Designing a minibinder against a Neisseriaceae helix-turn-helix protein

The surface that the binder covers is largely helical, with aromatic and aliphatic side chains set among charged ones. It belongs to a helix-turn-helix domain-containing protein from Neisseriaceae, and the 83-residue binder meets it mainly with helices 1 and 2. All structures here are predictions, and every effect comes from comparing modelled interfaces, with nothing measured.

Target: MQLNDKVRALRKFHDFSQEEMAAKLGMSTYGYAKIERGIRRLDIPKLNEIAAIFEMDLVELLNFDVEKTMNLIHENKQSIIYHYQINKDSSQNTYIGASELEHEIEKLQLTIAHLNEKLTEKEQQIQQITAQKDREIALLQDLVHTLKQR

Starting binder: SKELEEKLKRQLRMLVPMARYSLRQALENGEDLEEVAQVYLGLGQIVMQFAPSGSEDLEKEYNEQMQKIEDLLKEFKAAEDNN

This is the structural model for those sequences.
């Protein structure tokens, strides 16, 4: 959900320690821990490095929702197992379910794509708000400077 | 297309850490480890349904990642037996 929590979840999924992540990123373990606690801001270059460690591109990292993905897998567990068991059996007399299973997968992919789109929109909104606030700060700093020179 | 193949490879690679996480939860909760592994093996088969025909690199990736999931199951079953 939040980026720092996502990074922690992905680290745990890959079975990396914080020390291992810090080493891969060329930083101290303490500095990395700040990233996972949400104390340290992540810029785009650092996010690209993190995404590469998890074998993702930046868009995939920003759009991946661990909790949502796990819930979708859980909701479809029985269909996925049924598909596996039918394809494992060499009898291949499968009265399928194939269109139903394919439909569930399509539903999962559409949900993932929608979530990815929403995350991209939120990132753009954050960037816009940050840029707007930076401009406001600059304008207020200029005003203060002007008032002090009177 | 090549873009699709690279996306499918990344999806296959993500199945291993997801399987590890789910197997760990299943071990802690006393759930069926083999059933959990079958979920991720099945997801691998489903990913391959979108593969372009004749993609040898993608088939190699699939086989490698599915073997890793099976190896994880063996590891977790061994840990379960030591309880």
């Amino acid at each position: 959900m939040q980026l720092n929590d996502k990074v922690r979840a992905l680290r745990k999924f890959h079975d990396f320690s914080q020390e291992e992540m810090a080493a891969k990123l060329g930083m101290s373990t303490y500095g990395y821990a700040k990233i996972e606690r949400g104390i340290r801001r992540l810029d785009i270059p650092k996010l690209n490095e993190i995404a590469a460690i998890f074998e993702m591109d930046l868009v995939e990292l920003l759009n991946f929702d661990v909790e949502k993905t796990m819930n979708l897998i859980h909701e479809n567990k029985q269909s996925i197992i049924y598909h596996y068991q039918i394809n494992k059996d060499s009898s291949q007399n499968t009265y399928i379910g194939a269109s139903e299973l394919e439909h569930e997968i399509e539903k999962l992919q559409l949900t993932i794509a929608h979530l990815n789109e929403k995350l991209t929109e939120k990132e753009q909104q954050i960037q816009q708000i940050t840029a707007q606030k930076d401009r406001e700060i600059a304008l207020l700093q200029d005003l203060v400077h002007t008032l002090k020179q009177r | 297309s090549k873009e699709l193949e690279e996306k499918l490879k990344r999806q296959l690679r993500m199945l291993v850490p997801m399987a590890r996480y789910s197997l760990r939860q299943a071990l802690e909760n006393g759930e069926d480890l083999e059933e959990v592994a079958q979920v991720y093996l099945g997801l691998g088969q489903i990913v391959m349904q979108f593969a372009p025909s004749g993609s040898e690199d993608l088939e190699k990736e699939y086989n490698e990642q599915m073997q890793k999931i099976e190896d994880l199951l063996k590891e977790f079953k061994a840990a379960e037996d030591n309880n």

Mutations are always in the binder. Each design is compared with the parent sequence, the best one so far.

1. Arg13 to Leu in helix 1, with Gln45 to Glu and Ile46 to Val in helix 2, scores far below the parent sequence. Arg13 originally pairs with target Glu55, while Gln45 and Ile46 lie against target His83. Removing a positive charge and shortening a hydrophobic side chain could both cost, but the model cannot place this variant reliably.

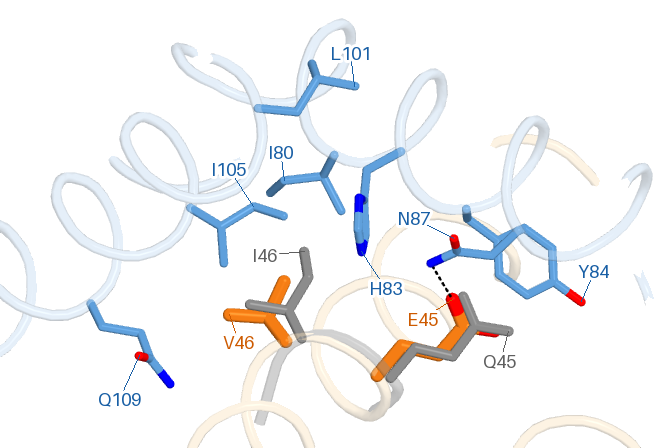
Ile46 to Val and Gln45 to Glu near target His83, Tyr84 and Leu101, with old side chains gray, new ones orange and target residues blue. In every panel, a dashed line is a polar contact in that particular model; only those that persist from model to model count as bonds in the text.

2. Arg13 to Pro and Leu41 to Gln are computed to be strongly unfavorable, leaving no dependable binding mode. Proline may disrupt helix 1 as well as removing the salt bridge to target Glu55. In helix 2, polar glutamine replaces a leucine that rests on target Tyr84.

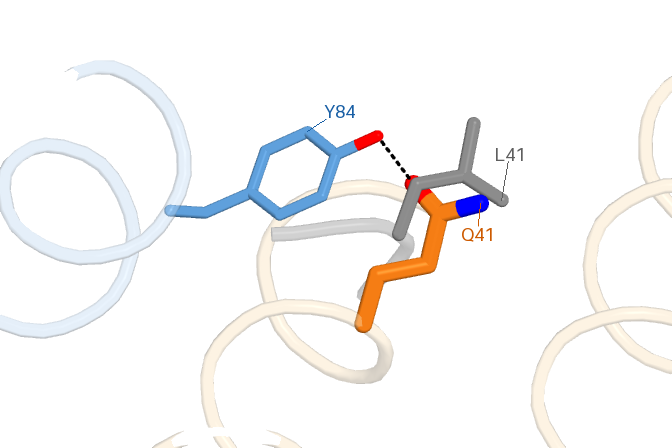
Leu41 to Gln beside target Tyr84.

3. Pro17 to Ala in helix 1 and Glu80 to Lys in helix 3 are predicted to improve binding, and both are carried forward. Alanine keeps proline's contact with target Phe13 and His14, while position 80 stays off the interface. Binder Tyr21 gains target Lys12, although binder Met14 and Met18 lose target Phe64 and Met70, respectively. Alanine's preference for helices is a plausible explanation, but its effect is not isolated.

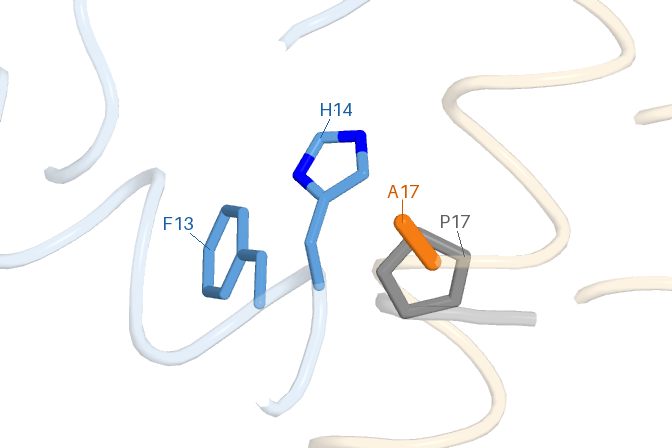
Pro17 to Ala beside target Phe13 and His14.

4. With Gln11 to Val, Leu43 to Asn and Ile46 to Leu, the binder is much less likely to bind, by the model. Its placement becomes uncertain. Valine cannot reproduce the hydrogen bond from Gln11 in helix 1 to target Asn116, and asparagine seems a poor substitute for Leu43 against the hydrophobic target Ile73 and Ile80. Position 46, next to target His83, changes mainly in shape.

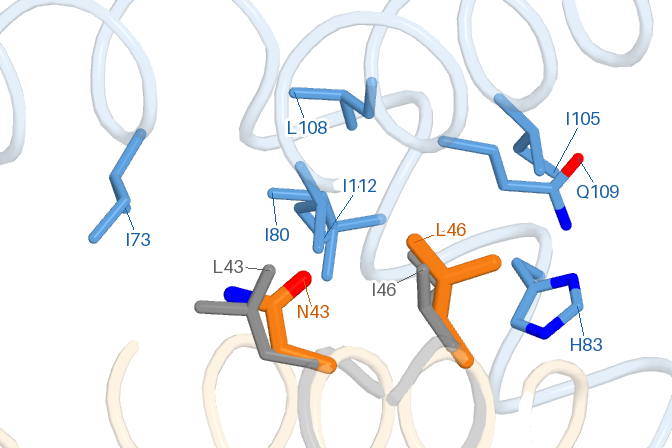
Ile46 to Leu and Leu43 to Asn, overlaid on the parent pose near target Ile73, Ile80 and His83.

5. Leu41 to Val and Gly42 to Ala, neighbors in helix 2, are predicted to impair binding greatly. Valine still meets target Tyr84, and alanine presses on target Ile80 and Tyr84, which glycine only grazes. The added methyl group may crowd a close approach between helices, or valine may fit less well. Farther away, binder Arg10 stops packing against target Glu60.

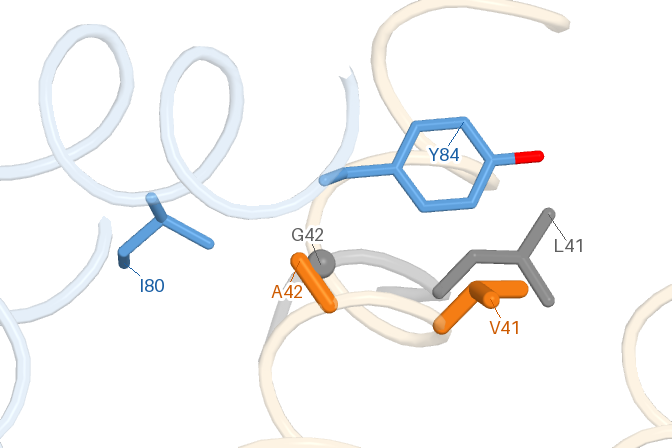
Gly42 to Ala and Leu41 to Val near target Ile80 and Tyr84.

6. Lys7 to Ala, Val39 to Thr and Phe50 to Pro score above the parent sequence, and all are kept. Position 7 in helix 1 gives up a marginal contact with target Glu60, and position 50, in a loop, leaves target Gln109 and Ile112. In helix 2, Thr39 keeps target Lys77 and Ile80 but loses Ile81, while binder Tyr40 gains target Ile73. The salt bridge of binder Arg13 also disappears, so these contacts do not readily explain the gain.

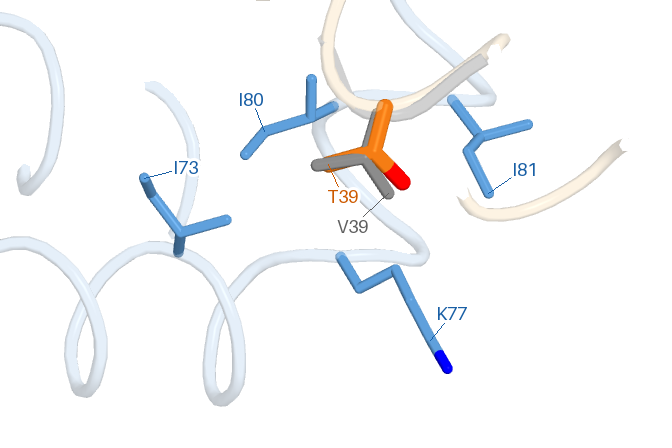
Val39 to Thr among target Ile73, Lys77, Ile80 and Ile81.

7. Glu28 to Lys in helix 1, with Glu56 to Lys and Glu64 to Lys in helix 3, is computed to be roughly neutral, and the parent sequence stays. None of these positions holds a steady contact with the target, which probably explains why reversing their charges is tolerated. Binder Arg13 regains its salt bridge to target Glu55 without evident benefit.

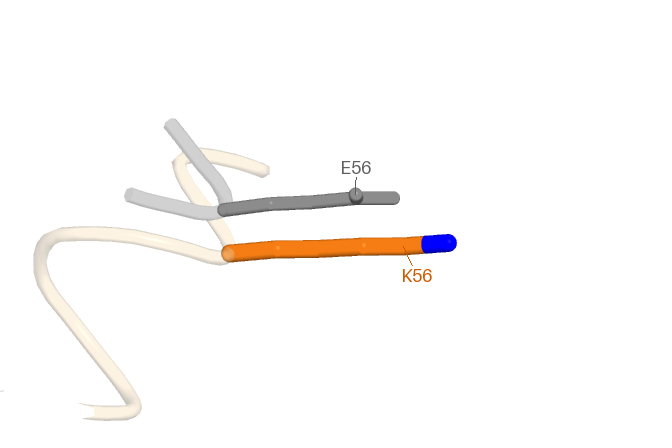
Glu56 to Lys, with no target residue close enough to be drawn.

8. The model finds the binder less likely to bind after Leu41 to Met and Leu43 to Trp. Methionine stays on target Tyr84, and tryptophan adds target Leu72 to the existing contact with Ile73 and Ile80. Wider hydrophobic contact is evidently not enough, perhaps because leucine's shape fits better at one or both sites.

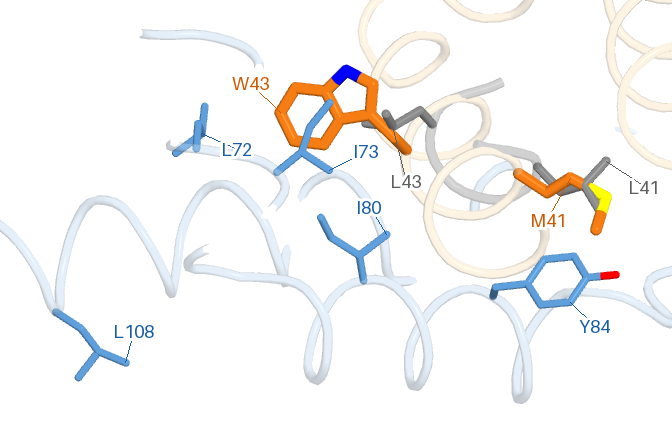
Leu43 to Trp and Leu41 to Met near target Leu72, Ile73, Ile80 and Tyr84.

9. Ala17 to Trp, Leu43 to Ala and Glu70 to Lys are computed to be highly unfavorable. No trustworthy complex emerges. Tryptophan may be too large for alanine's place against target Phe13 and His14, while Ala43 may leave a gap over target Ile73 and Ile80. Binder Glu70, in helix 3, only brushes target Tyr84 in the parent sequence.

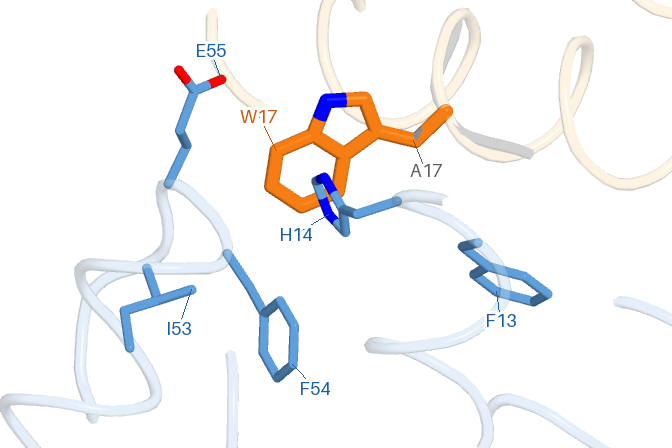
Ala17 to Trp, overlaid on the parent pose near target Phe13, His14 and Phe54.

10. A design combining Tyr21 to Arg, Leu41 to Phe and Val47 to Leu scores far lower. Arg21 in helix 1 keeps target Phe13 but loses Lys12, whose positive charge may repel it. Phe41 still lies on target Tyr84, and position 47 in helix 2 has no lasting target contact either way. Losing the tyrosine ring is one possible cause.

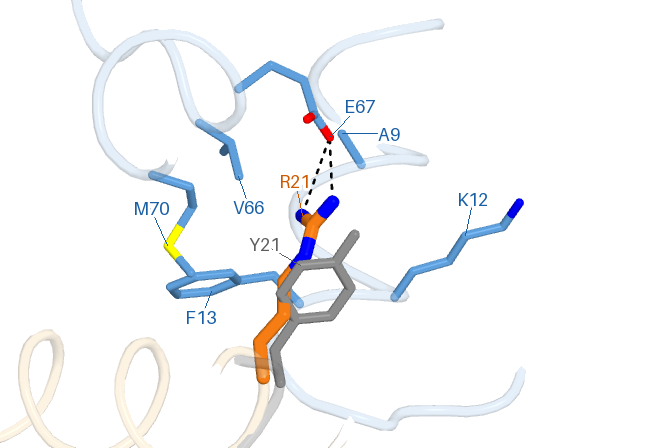
Tyr21 to Arg near target Lys12, Phe13 and Met70.

11. Arg24 to Lys, Val36 to Thr and Asn83 to Gln make the binder more likely to bind, by the model, and this becomes the parent sequence. Lys24 in helix 1 preserves the salt bridge to target Asp15. Position 36 in helix 2 and position 83 at the chain's end make no steady target contact before or after, so the contacts leave the improvement unexplained.

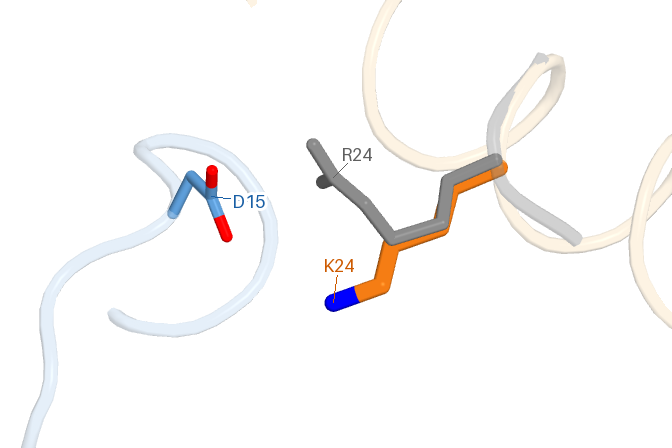
Arg24 to Lys beside target Asp15.

12. Thr39 to Val and Glu70 to Lys are predicted to impair binding. Valine recovers target Ile81, but binder Tyr40 loses target Ile73, reversing the exchange in design 6. Lys70 remains at the fringe of target Tyr84. Both designs suggest that threonine suits position 39, though neither tests it alone.

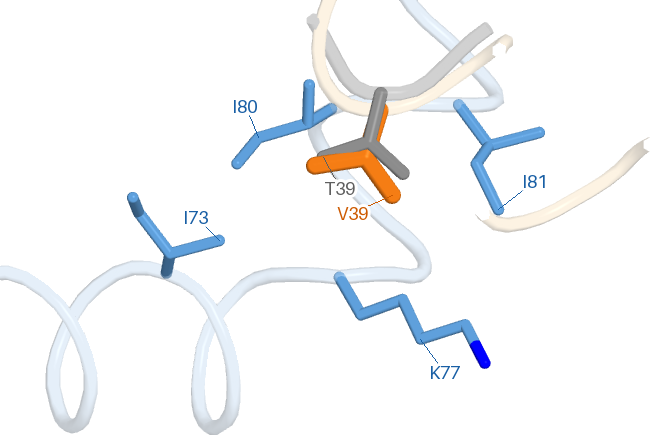
Thr39 to Val among target Ile73, Lys77, Ile80 and Ile81.

13. Ala17 to Gln together with Thr39 to His scores far below the parent sequence, with no convincing placement. Both mutations enlarge compact side chains, at 17 against target Phe13 and His14, and at 39 against target Lys77 and Ile80. Crowding is a reasonable guess at either site.

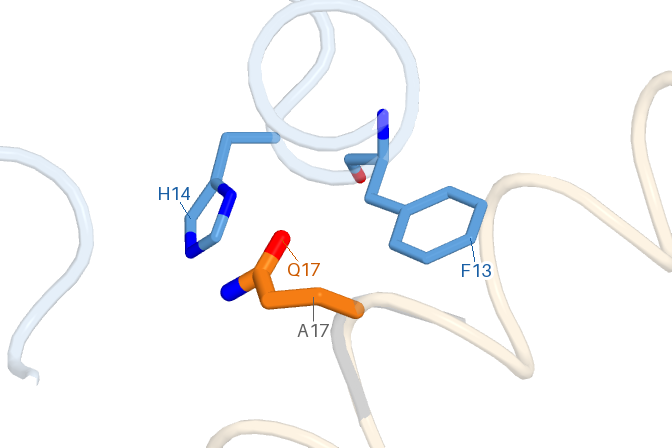
Ala17 to Gln, overlaid on the parent pose beside target Phe13 and His14.

14. For Arg20 to Trp, Val47 to Met and Glu70 to Met, the computed effect is severely unfavorable. The model settles on no clear arrangement. Arg20 in helix 1 only skims target Phe13 and Asp15, and the other positions have little or no target contact. Lost charge near Asp15 or altered packing within the binder could be responsible.

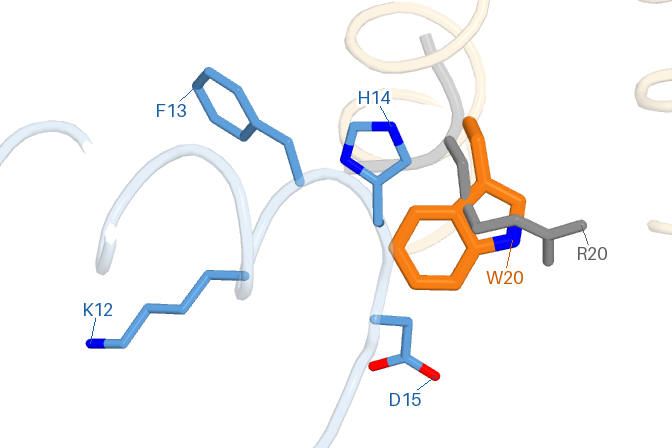
Arg20 to Trp near target Phe13, His14 and Asp15.

15. Met14 to Phe, Leu43 to His and Gln49 to Arg are predicted to impair binding sharply, and the pose is unreliable. Flexible Met14 in helix 1 nestles against target Leu10, His14 and Met56, where a rigid ring may not fit. Histidine brings polarity to the site facing target Ile73 and Ile80, and arginine replaces the helix 2 glutamine that hydrogen-bonds to target Gln109.

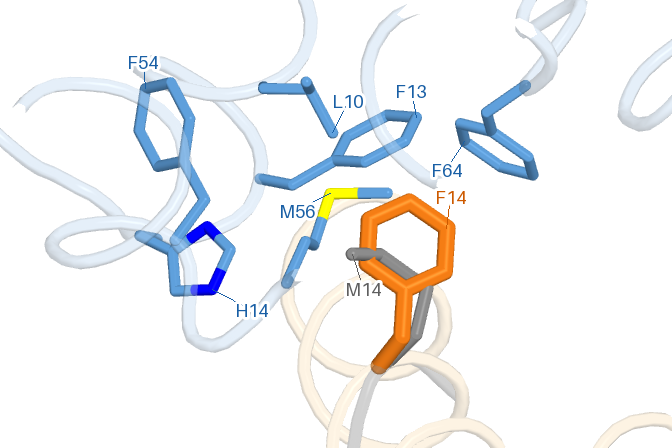
Met14 to Phe, overlaid on the parent pose near target Leu10, His14 and Met56.

16. Arg20 to Phe, Gln38 to Phe and Gln45 to His leave the binder far less likely to bind, by the model. In helix 2, Phe38 retains target Ile81 and Tyr84 but cannot make glutamine's hydrogen bond to target Gln85. His45 shifts from target Tyr84 to His83 and Asn87, and Phe20 puts an uncharged ring against target Asp15. The new packing apparently fails to replace the polar chemistry.

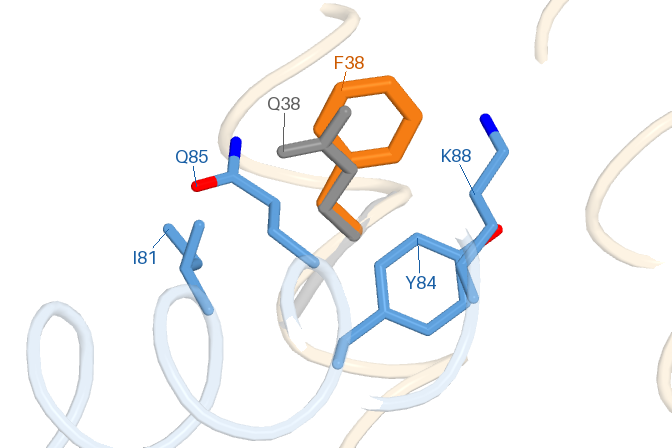
Gln38 to Phe near target Ile81, Tyr84 and Gln85.

17. Arg10 to His, Gln38 to Arg and Gln45 to Arg score far lower and yield no credible pose. In helix 1, Arg10 forms salt bridges with target Asp57 and Glu60, which the shorter, mostly neutral histidine is unlikely to maintain. The new arginines also add length and charge where glutamines rest on target Tyr84.

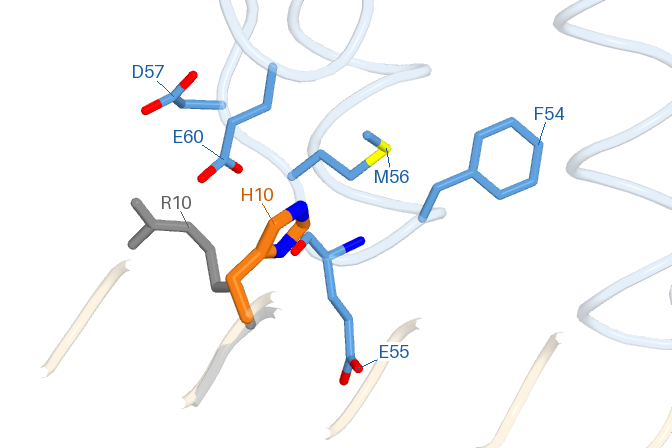
Arg10 to His, overlaid on the parent pose near target Asp57 and Glu60.

18. Arg13 to His, Ala17 to Gly and Tyr40 to Asn are computed to be very unfavorable, with the binder's position left in doubt. Arg13 is by now only marginally in contact with target Glu55. Likelier causes are glycine, which loosens helices and removes the methyl group against target Phe13 and His14, and the loss of the Tyr40 ring from target Ile73.

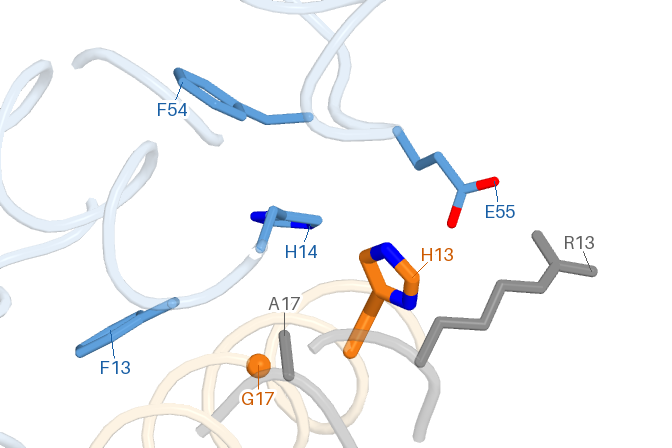
Arg13 to His and Ala17 to Gly, overlaid on the parent pose near target Phe13, His14 and Glu55.

19. With Arg10 to Gln and Gln49 to Glu, the model predicts greatly impaired binding. Gln10 loses the salt bridges to target Asp57 and Glu60 and merely skirts that region. Glu49 hydrogen-bonds to target His83 instead of Gln109. Both mutations make the binder more negative, and the lost ion pairing is a likely contributor.

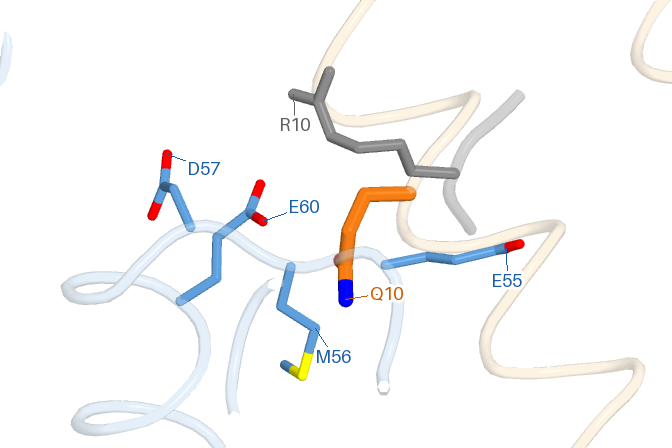
Arg10 to Gln near target Glu55, Met56, Asp57 and Glu60.

Design 11 is the best overall, combining the mutations of designs 3, 6 and 11. It scores far above the starting binder, and its interface is predicted with confidence.

Final binder: SKELEEALKRQLRMLVAMARYSLKQALENGEDLEETAQTYLGLGQIVMQPAPSGSEDLEKEYNEQMQKIEDLLKEFKAAKDNQ

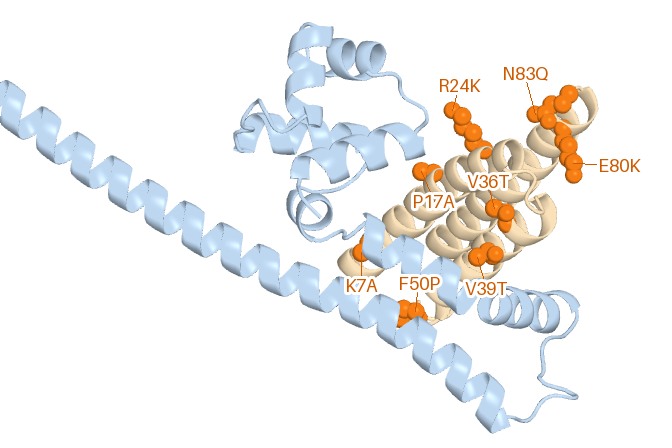
The final complex, with the target pale blue, the binder pale orange and side chains that differ from the start as orange spheres.

Because mutations come in groups, the preferences at single positions are inferences. On binder helix 1, the predictions favor positive charges facing the target's acidic residues: Arg10 for Asp57 and Glu60, and Lys24 for Asp15. Between them, flexible Met14, small Ala17, Met18 and aromatic Tyr21 cover the patch around target Phe13 and His14.

On binder helix 2, they favor compact Thr39, aromatic Tyr40 and aliphatic Leu43 over target Ile73, Lys77 and Ile80, with Leu41 and Gly42 beside target Tyr84. Binder Glu35 pairs with target Lys77, binder Gln45 and Ile46 rest on target Tyr84 and His83, and binder Gln38 and Gln49 hydrogen-bond to target Gln85 and Gln109.

The predictions argue against bulky side chains or glycine at binder position 17, polar or very differently sized replacements for Leu43, and removing the charge at 10. Extra contact alone is a poor guide on this surface, where several designs that add packing are predicted to bind less well.